Biochemist: The target is an HTH araC/xylS-type domain-containing protein from a Bacteroidota bacterium, and the binder is a nanobody.

Target sequence: MKPSKHEHDLVLKAIIEHYTSTQFTAQRLAEIIGITEKRLNDICHTHFGKTPARLIQNYRIQRALEYHAEMGEENFNCILVGFDNHRRYVTALKKYRSTLKQ

Starting nanobody: EVQLVESGGGVVQPGGSLRLSCAASGSVSGIIIMAWYRQAPGKQRELVALINPDDGTHSADSVKGRFTISRVNAKDTVYLQMNSLRPEDTALYYCYMLRLVGGRHHTYWGQGTLVTVSS

Backbone model:
């Protein structure tokens, strides 16, 4: 079955509503919207060209950059966007920035 | 317009306890973070603790084990229980709320409640 616009919207809504939870994973996303992880992978590939994990990570980084504009990078804490590990956050940020240079 | 009202600040001796509360005006939907920040004189504002929609909590390393954030679902109220207070905890404490409404993020800050820890 091909992914629908409704499923696309459900994925985005769940990410926007839950990304701040450190326990929010691709598995949890699938559970929240009531589908299998395989189906979630198909939806994300079709509509976004990315894995669910990558979509979640990218959204967290985008929000982090908005926080930097609001309160300054020095005062930002990565827990605000669902990273409980600073090293992992720095790695994700570097990866995100490298894609923007392309 | 949503307003955040903090209370519970005051003067306390080192080792003492205080409980801060933050109430949102009216019934508020779309909350994705409630948090406490603090700002000591001459310092930058820093995150103290947060709670998210899945009731996950986090506290800054400097207060971990001493401060606990909690939320009462029947009220749009968040608390910060502060135990074993130290002089370096002296600061203006602000409530912070992040909402998602109509696909847009909206941020709200309280006016702050002063906590002074001195002998």

Where is the site?

Structural biologist: It spans target residues I16 to T22 and a mostly helical surface between Y59 and L80. Numbering runs sequentially along each chain, not by an antibody scheme. All structures and outcomes here are computed predictions, untested by experiment.

Biochemist: Each candidate comes from the best design so far, the parent. Suppose someone swaps in N52→F. Is that an upgrade for binding?

Structural biologist: No, a large predicted downgrade. N52 in CDR2 rests against target S21. Phenylalanine may be too bulky there, but the candidate has no reliable pose to show it.

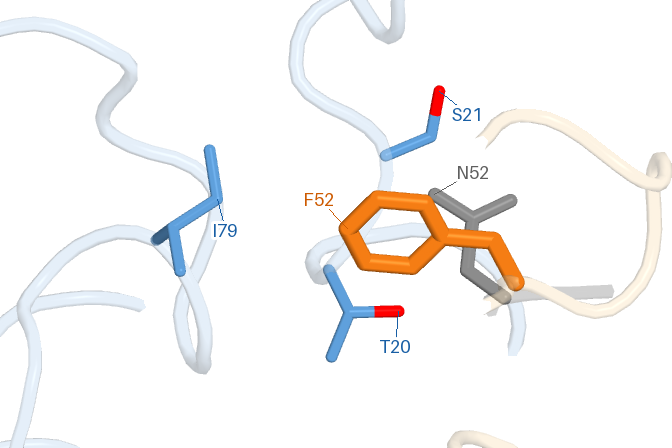
N52→F near target T20, S21 and I79, with the old side chain gray, the new one orange and target residues blue. Only one of the repeated predictions is pictured each time, with dashes for its possible hydrogen bonds; some don't hold up in repeat predictions, and the text doesn't count them.

Biochemist: Consider P53→V. Does it raise, lower or preserve binding?

Structural biologist: It is predicted to preserve it, so the parent stays. This CDR2 proline only grazes target E17 and T20, and valine is similarly peripheral.

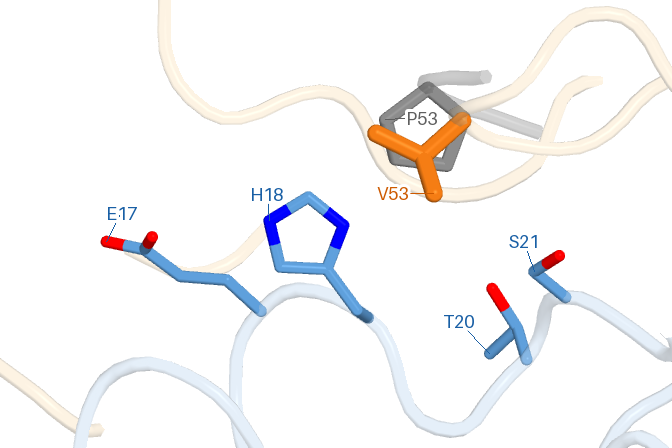
P53→V near target E17, H18 and T20.

Biochemist: What happens with L98→W and L100→I?

Structural biologist: Predicted binding deteriorates. In CDR3, L98 brushes target Y19, R63 and Y67, while L100 lies against I16 and E17. The candidate cannot be placed reliably, and neither replacement can be singled out.

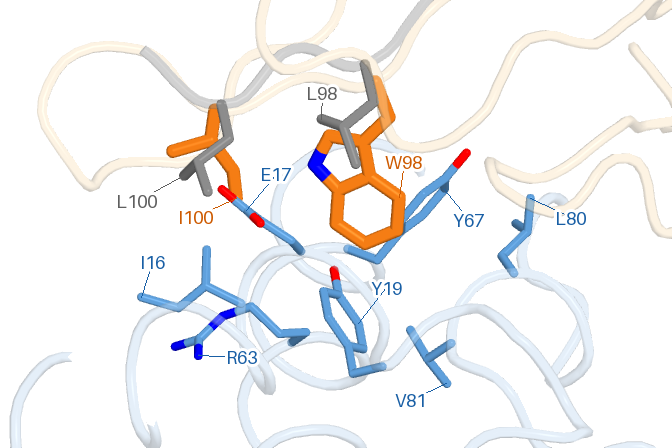
L98→W and L100→I near target I16, E17, Y19, R63 and Y67.

Biochemist: Classify N52→Y with P53→H: affinity-enhancing, affinity-reducing or neutral?

Structural biologist: Strongly affinity-reducing, as modelled. The pose is uncertain, but this is another aromatic ring replacing the small amide beside target S21, so crowding is plausible.

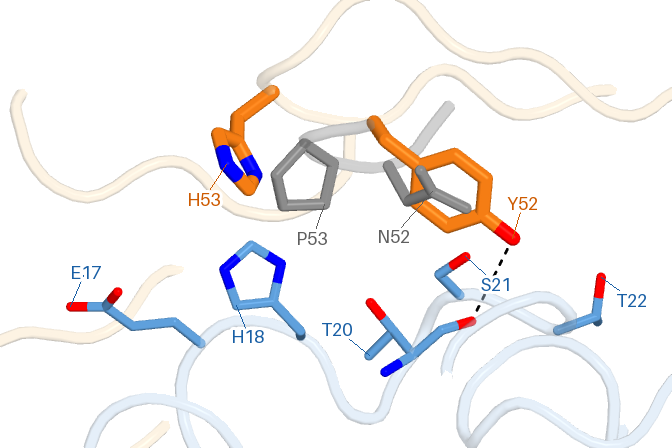
N52→Y and P53→H near target H18, T20 and S21.

Biochemist: Would P53→A with T107→H be an upgrade?

Structural biologist: Yes, a large predicted upgrade, and this becomes the parent. A53 has no stable target contact. In CDR3, T107 hardly reaches target E70, whereas histidine hydrogen-bonds to it and nestles against Y67, E70 and M71. A polar ring plausibly suits that mix of acidic and nonpolar neighbours, though the replacements come together. Elsewhere, binder Y37 and R45 engage target N75 and binder L98 meets Y67, while some contacts with target T20, S21 and R63 go.

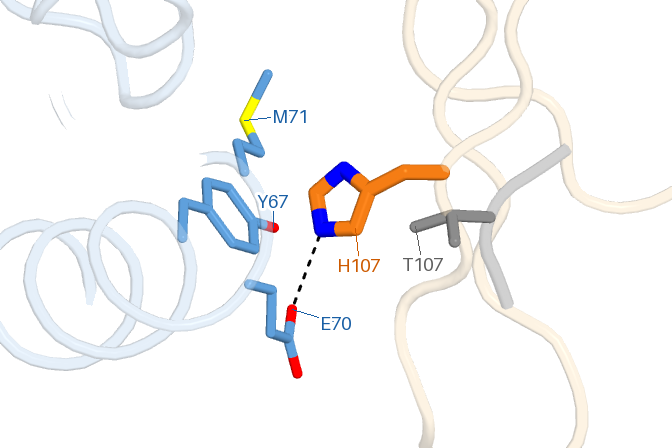
T107→H near target Y67, E70 and M71.

Biochemist: Consider I33→A with L50→V. Is binding raised, lowered or preserved?

Structural biologist: Lowered, in the prediction. I33 in CDR1 bridges target T20 and L80, and alanine holds neither. In CDR2, V50 keeps leucine's contact with target I79. Lost nonpolar coverage may be the cost.

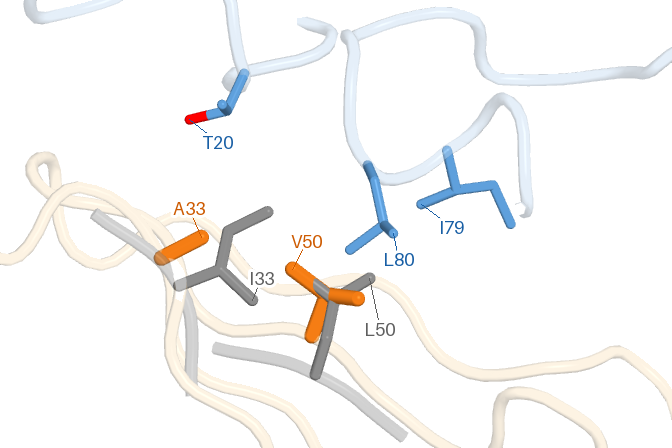
I33→A and L50→V near target T20, I79 and L80.

Biochemist: What happens when the binder carries N52→K and H107→Q?

Structural biologist: Computed binding deteriorates sharply. K52 sits closer than asparagine to target T20 and S21, hydrogen-bonding to the T20 backbone. Q107 keeps the bond to target E70 but loses the ring's fit against Y67, E70 and M71, suggesting that the bond alone is insufficient.

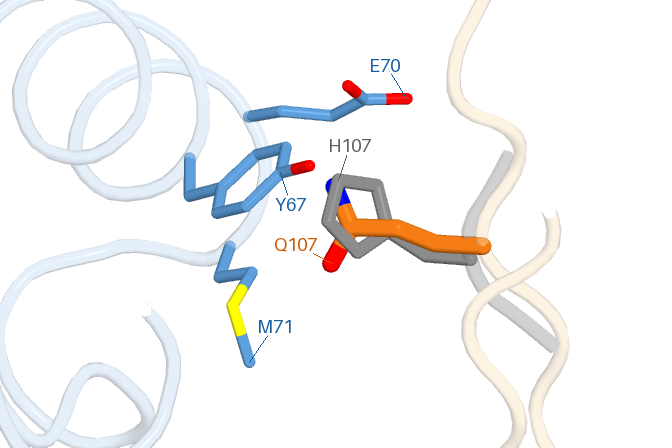
H107→Q near target Y67, E70 and M71.

Biochemist: How would you classify I33→R with L98→I?

Structural biologist: Strongly affinity-reducing, by prediction. The parent's I33 contacts target T20 and L80, and its L98 contacts Y67. A charge beside L80 or altered branching beside Y67 could hurt, but no trustworthy pose emerges.

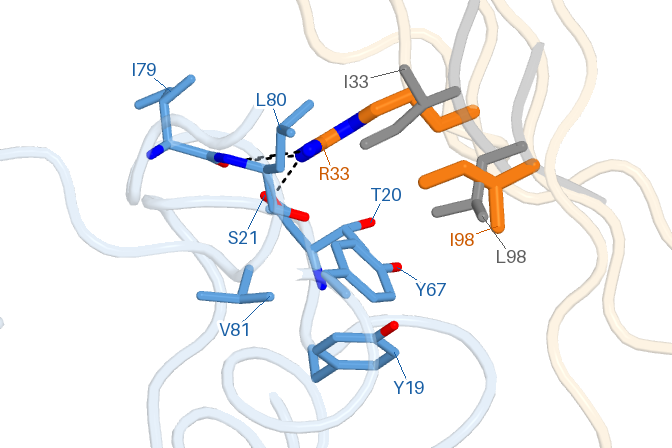
I33→R and L98→I near target T20, Y67 and L80.

Biochemist: Suppose someone swaps in Y96→G. An upgrade?

Structural biologist: No, a large computed downgrade. This CDR3 tyrosine leans on target M71, and glycine loses that contact. Binder H105 also lets go of target Y67, so the ring may both cover methionine and support the loop.

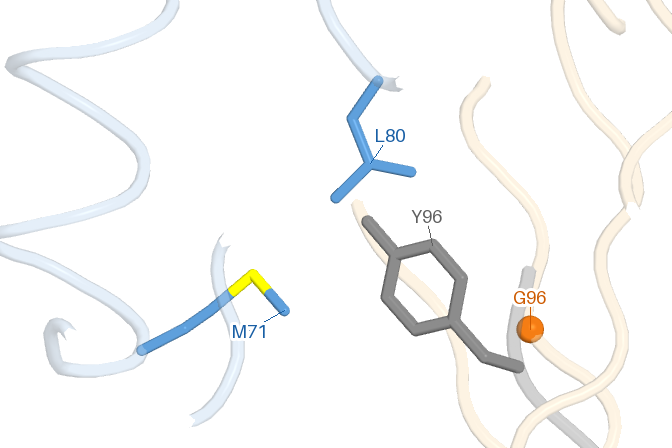
Y96→G near target M71 and L80.

Biochemist: Does H107→S raise, lower or preserve binding?

Structural biologist: It lowers predicted binding. Serine only skims target E70, giving up the hydrogen bond and the contacts with Y67 and M71. This lone replacement shows that histidine contributes, probably through both reach and ring surface.

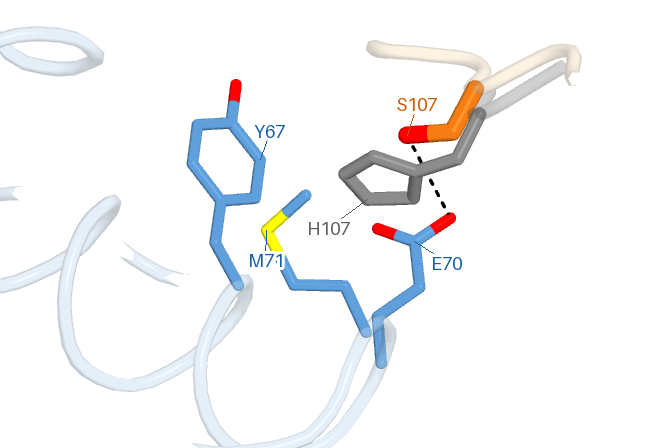
H107→S near target Y67, E70 and M71.

Biochemist: What happens with H105→Y and H107→F?

Structural biologist: Binding is expected to deteriorate greatly. The parent's H105, in CDR3, hydrogen-bonds to target Y19 and Y67, and its H107 to E70. Tyrosine is bulkier and phenylalanine lacks a polar group, but without a dependable pose those explanations remain guesses.

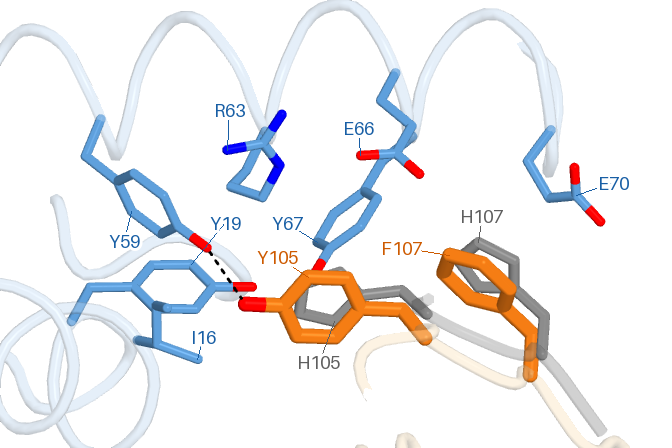
H105→Y and H107→F near target Y19, R63, Y67 and E70.

Biochemist: Classify H105→R on its own.

Structural biologist: Strongly affinity-reducing, as computed. Arginine forms salt bridges with target E66 and E70, but loses the hydrogen bonds to Y19 and Y67 and approaches positively charged R63. Binder H107 also slips off Y67. Those costs apparently outweigh the new charge pairs.

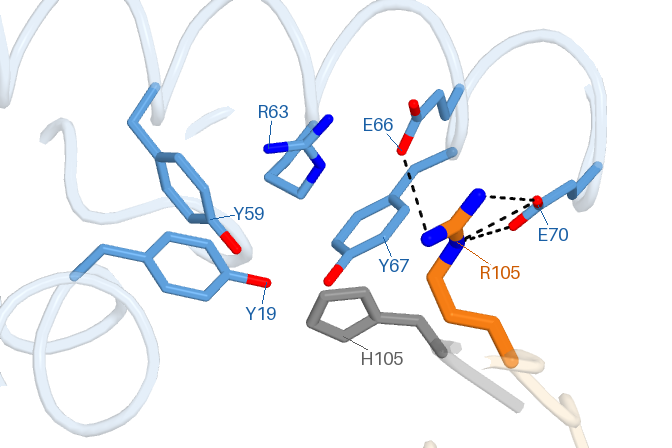
H105→R near target Y19, R63, E66, Y67 and E70.

Biochemist: Would H58→Y with G103→L be an upgrade?

Structural biologist: Yes, a predicted upgrade, and both enter the parent. In CDR2, Y58 lies against target I79 as histidine does, perhaps covering it better. In CDR3, L103 grazes target I16, where glycine has no lasting contact. Binder N52 also regains target S21. These modest changes do not reveal which replacement helps.

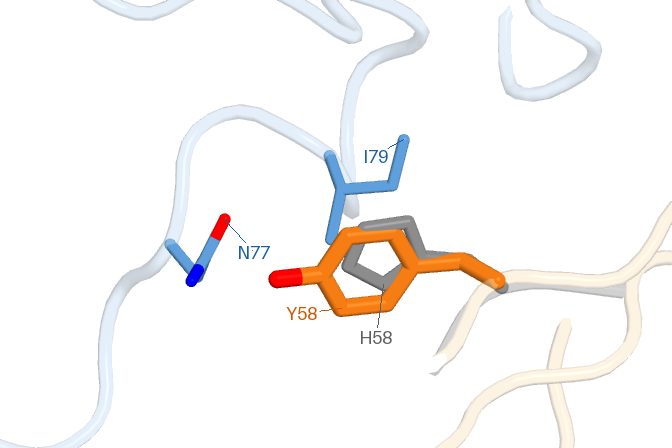
H58→Y near target N77 and I79.

Biochemist: Consider I33→G with N52→L. Does binding rise, fall or hold?

Structural biologist: It falls steeply in the prediction. L52 touches target T20 as well as S21, but G33 abandons T20 and L80, and binder D54 loses its hold on target H18 and S21. The added contact seemingly cannot compensate.

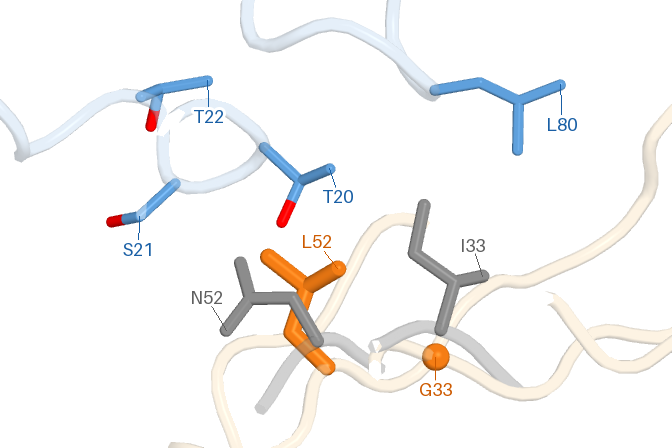
I33→G and N52→L near target T20, S21 and L80.

Biochemist: What happens when the binder carries I32→L?

Structural biologist: Predicted binding improves, making this the parent. In CDR1, isoleucine contacts target T20, while leucine reaches E17 and Y19 too. The two are the same size, so moving the branch outward probably gives a better fit.

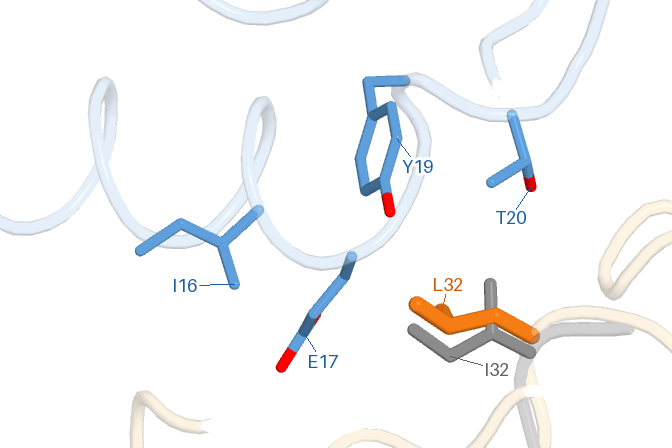
I32→L near target E17, Y19 and T20.

Biochemist: Classify L98→F with H107→R.

Structural biologist: Strongly affinity-reducing, as modelled. F98 leaves target Y67 and only brushes Y19 and T20. R107 retains target Y67 and M71 and forms a salt bridge with E70, yet binder L32, R45 and L50 lose contacts. The larger side chains may unsettle the wider interface.

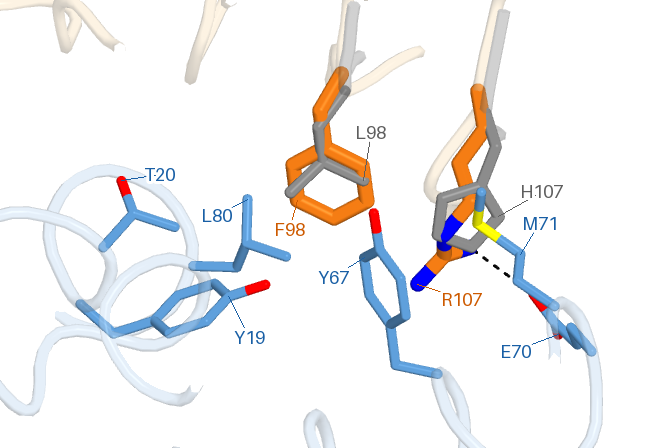
L98→F and H107→R near target Y19, Y67, E70 and M71.

Biochemist: Suppose someone swaps in I33→P and Y58→R. An upgrade?

Structural biologist: No, a large predicted downgrade. P33 keeps target T20 but loses L80. R58 keeps target I79 and adds a hydrogen bond to the D84 backbone, while binder D54 loses its bond to target H18. Reaching outward may not repay the disturbance to existing contacts.

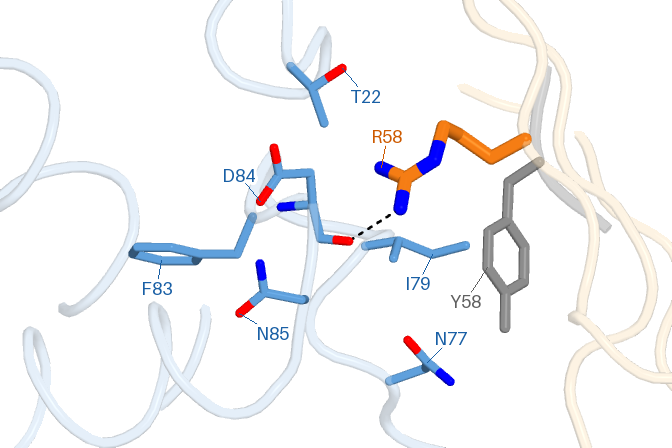
Y58→R near target I79 and D84.

Biochemist: Do I33→N and L50→S raise, lower or preserve binding?

Structural biologist: They lower computed binding. The parent's I33 and L50 together cover target T20, I79 and L80, which the polar replacements scarcely reach. That fits a preference for nonpolar bulk here.

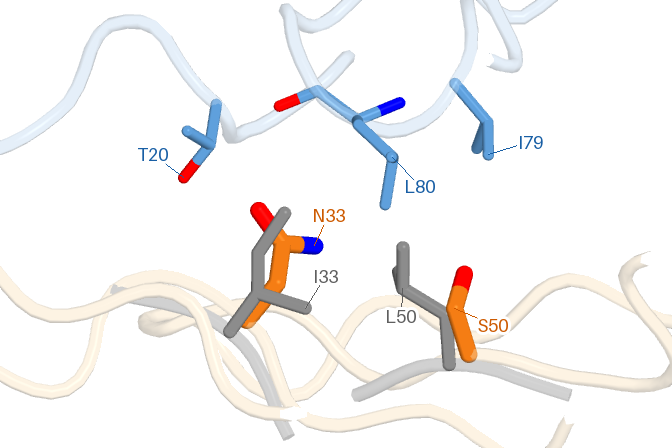
I33→N and L50→S near target T20, I79 and L80.

Biochemist: What happens with N52→S and H107→E?

Structural biologist: Modelled binding deteriorates. S52 loses target S21 and only grazes T20. E107 gives up histidine's contacts and puts a negative charge beside target E70, where repulsion is likely.

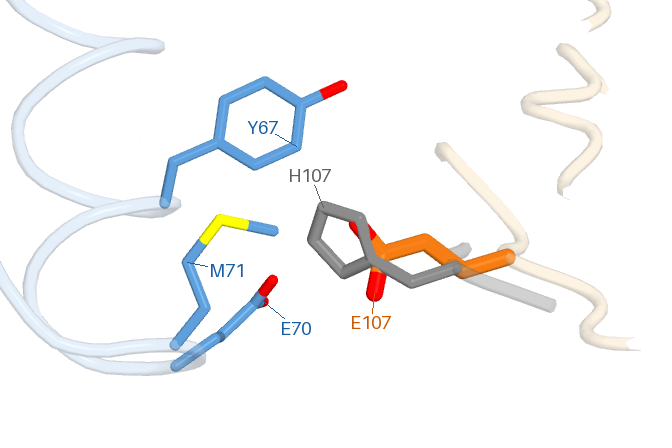
H107→E near target Y67, E70 and M71.

Biochemist: Which design comes out best overall?

Structural biologist: The one carrying I32→L, P53→A, H58→Y, G103→L and T107→H. It is predicted to bind far better than the start, with a confidently modelled interface.

Final sequence: EVQLVESGGGVVQPGGSLRLSCAASGSVSGILIMAWYRQAPGKQRELVALINADDGTYSADSVKGRFTISRVNAKDTVYLQMNSLRPEDTALYYCYMLRLVGLRHHHYWGQGTLVTVSS

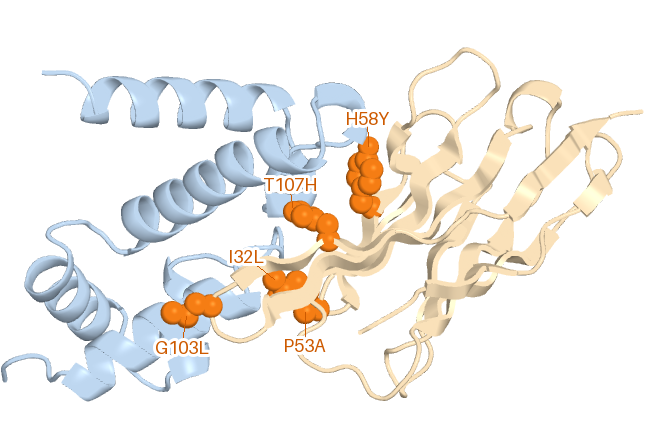
The final complex, with the target pale blue, the binder pale orange and side chains that differ from the start as orange spheres.

Biochemist: So what does this target want from a binder?

Structural biologist: The predictions favor histidines at binder positions 105 and 107, combining ring contact with hydrogen bonds around target Y19, Y67 and E70. They also favor well-fitted nonpolar surfaces: binder L32 against target E17, Y19 and T20, and binder Y96 against M71. Binder I33, L50 and Y58 cover target T20, I79 and L80, and binder L98 meets Y67, though their evidence comes from paired replacements. Framework contacts around target N75 go unprobed.

They disfavor aromatic bulk at binder position 52, where asparagine fares best, along with small or polar residues at 33, glycine at 96 and an acid facing target E70. New salt bridges appear to be a poor trade when they displace close contacts and hydrogen bonds.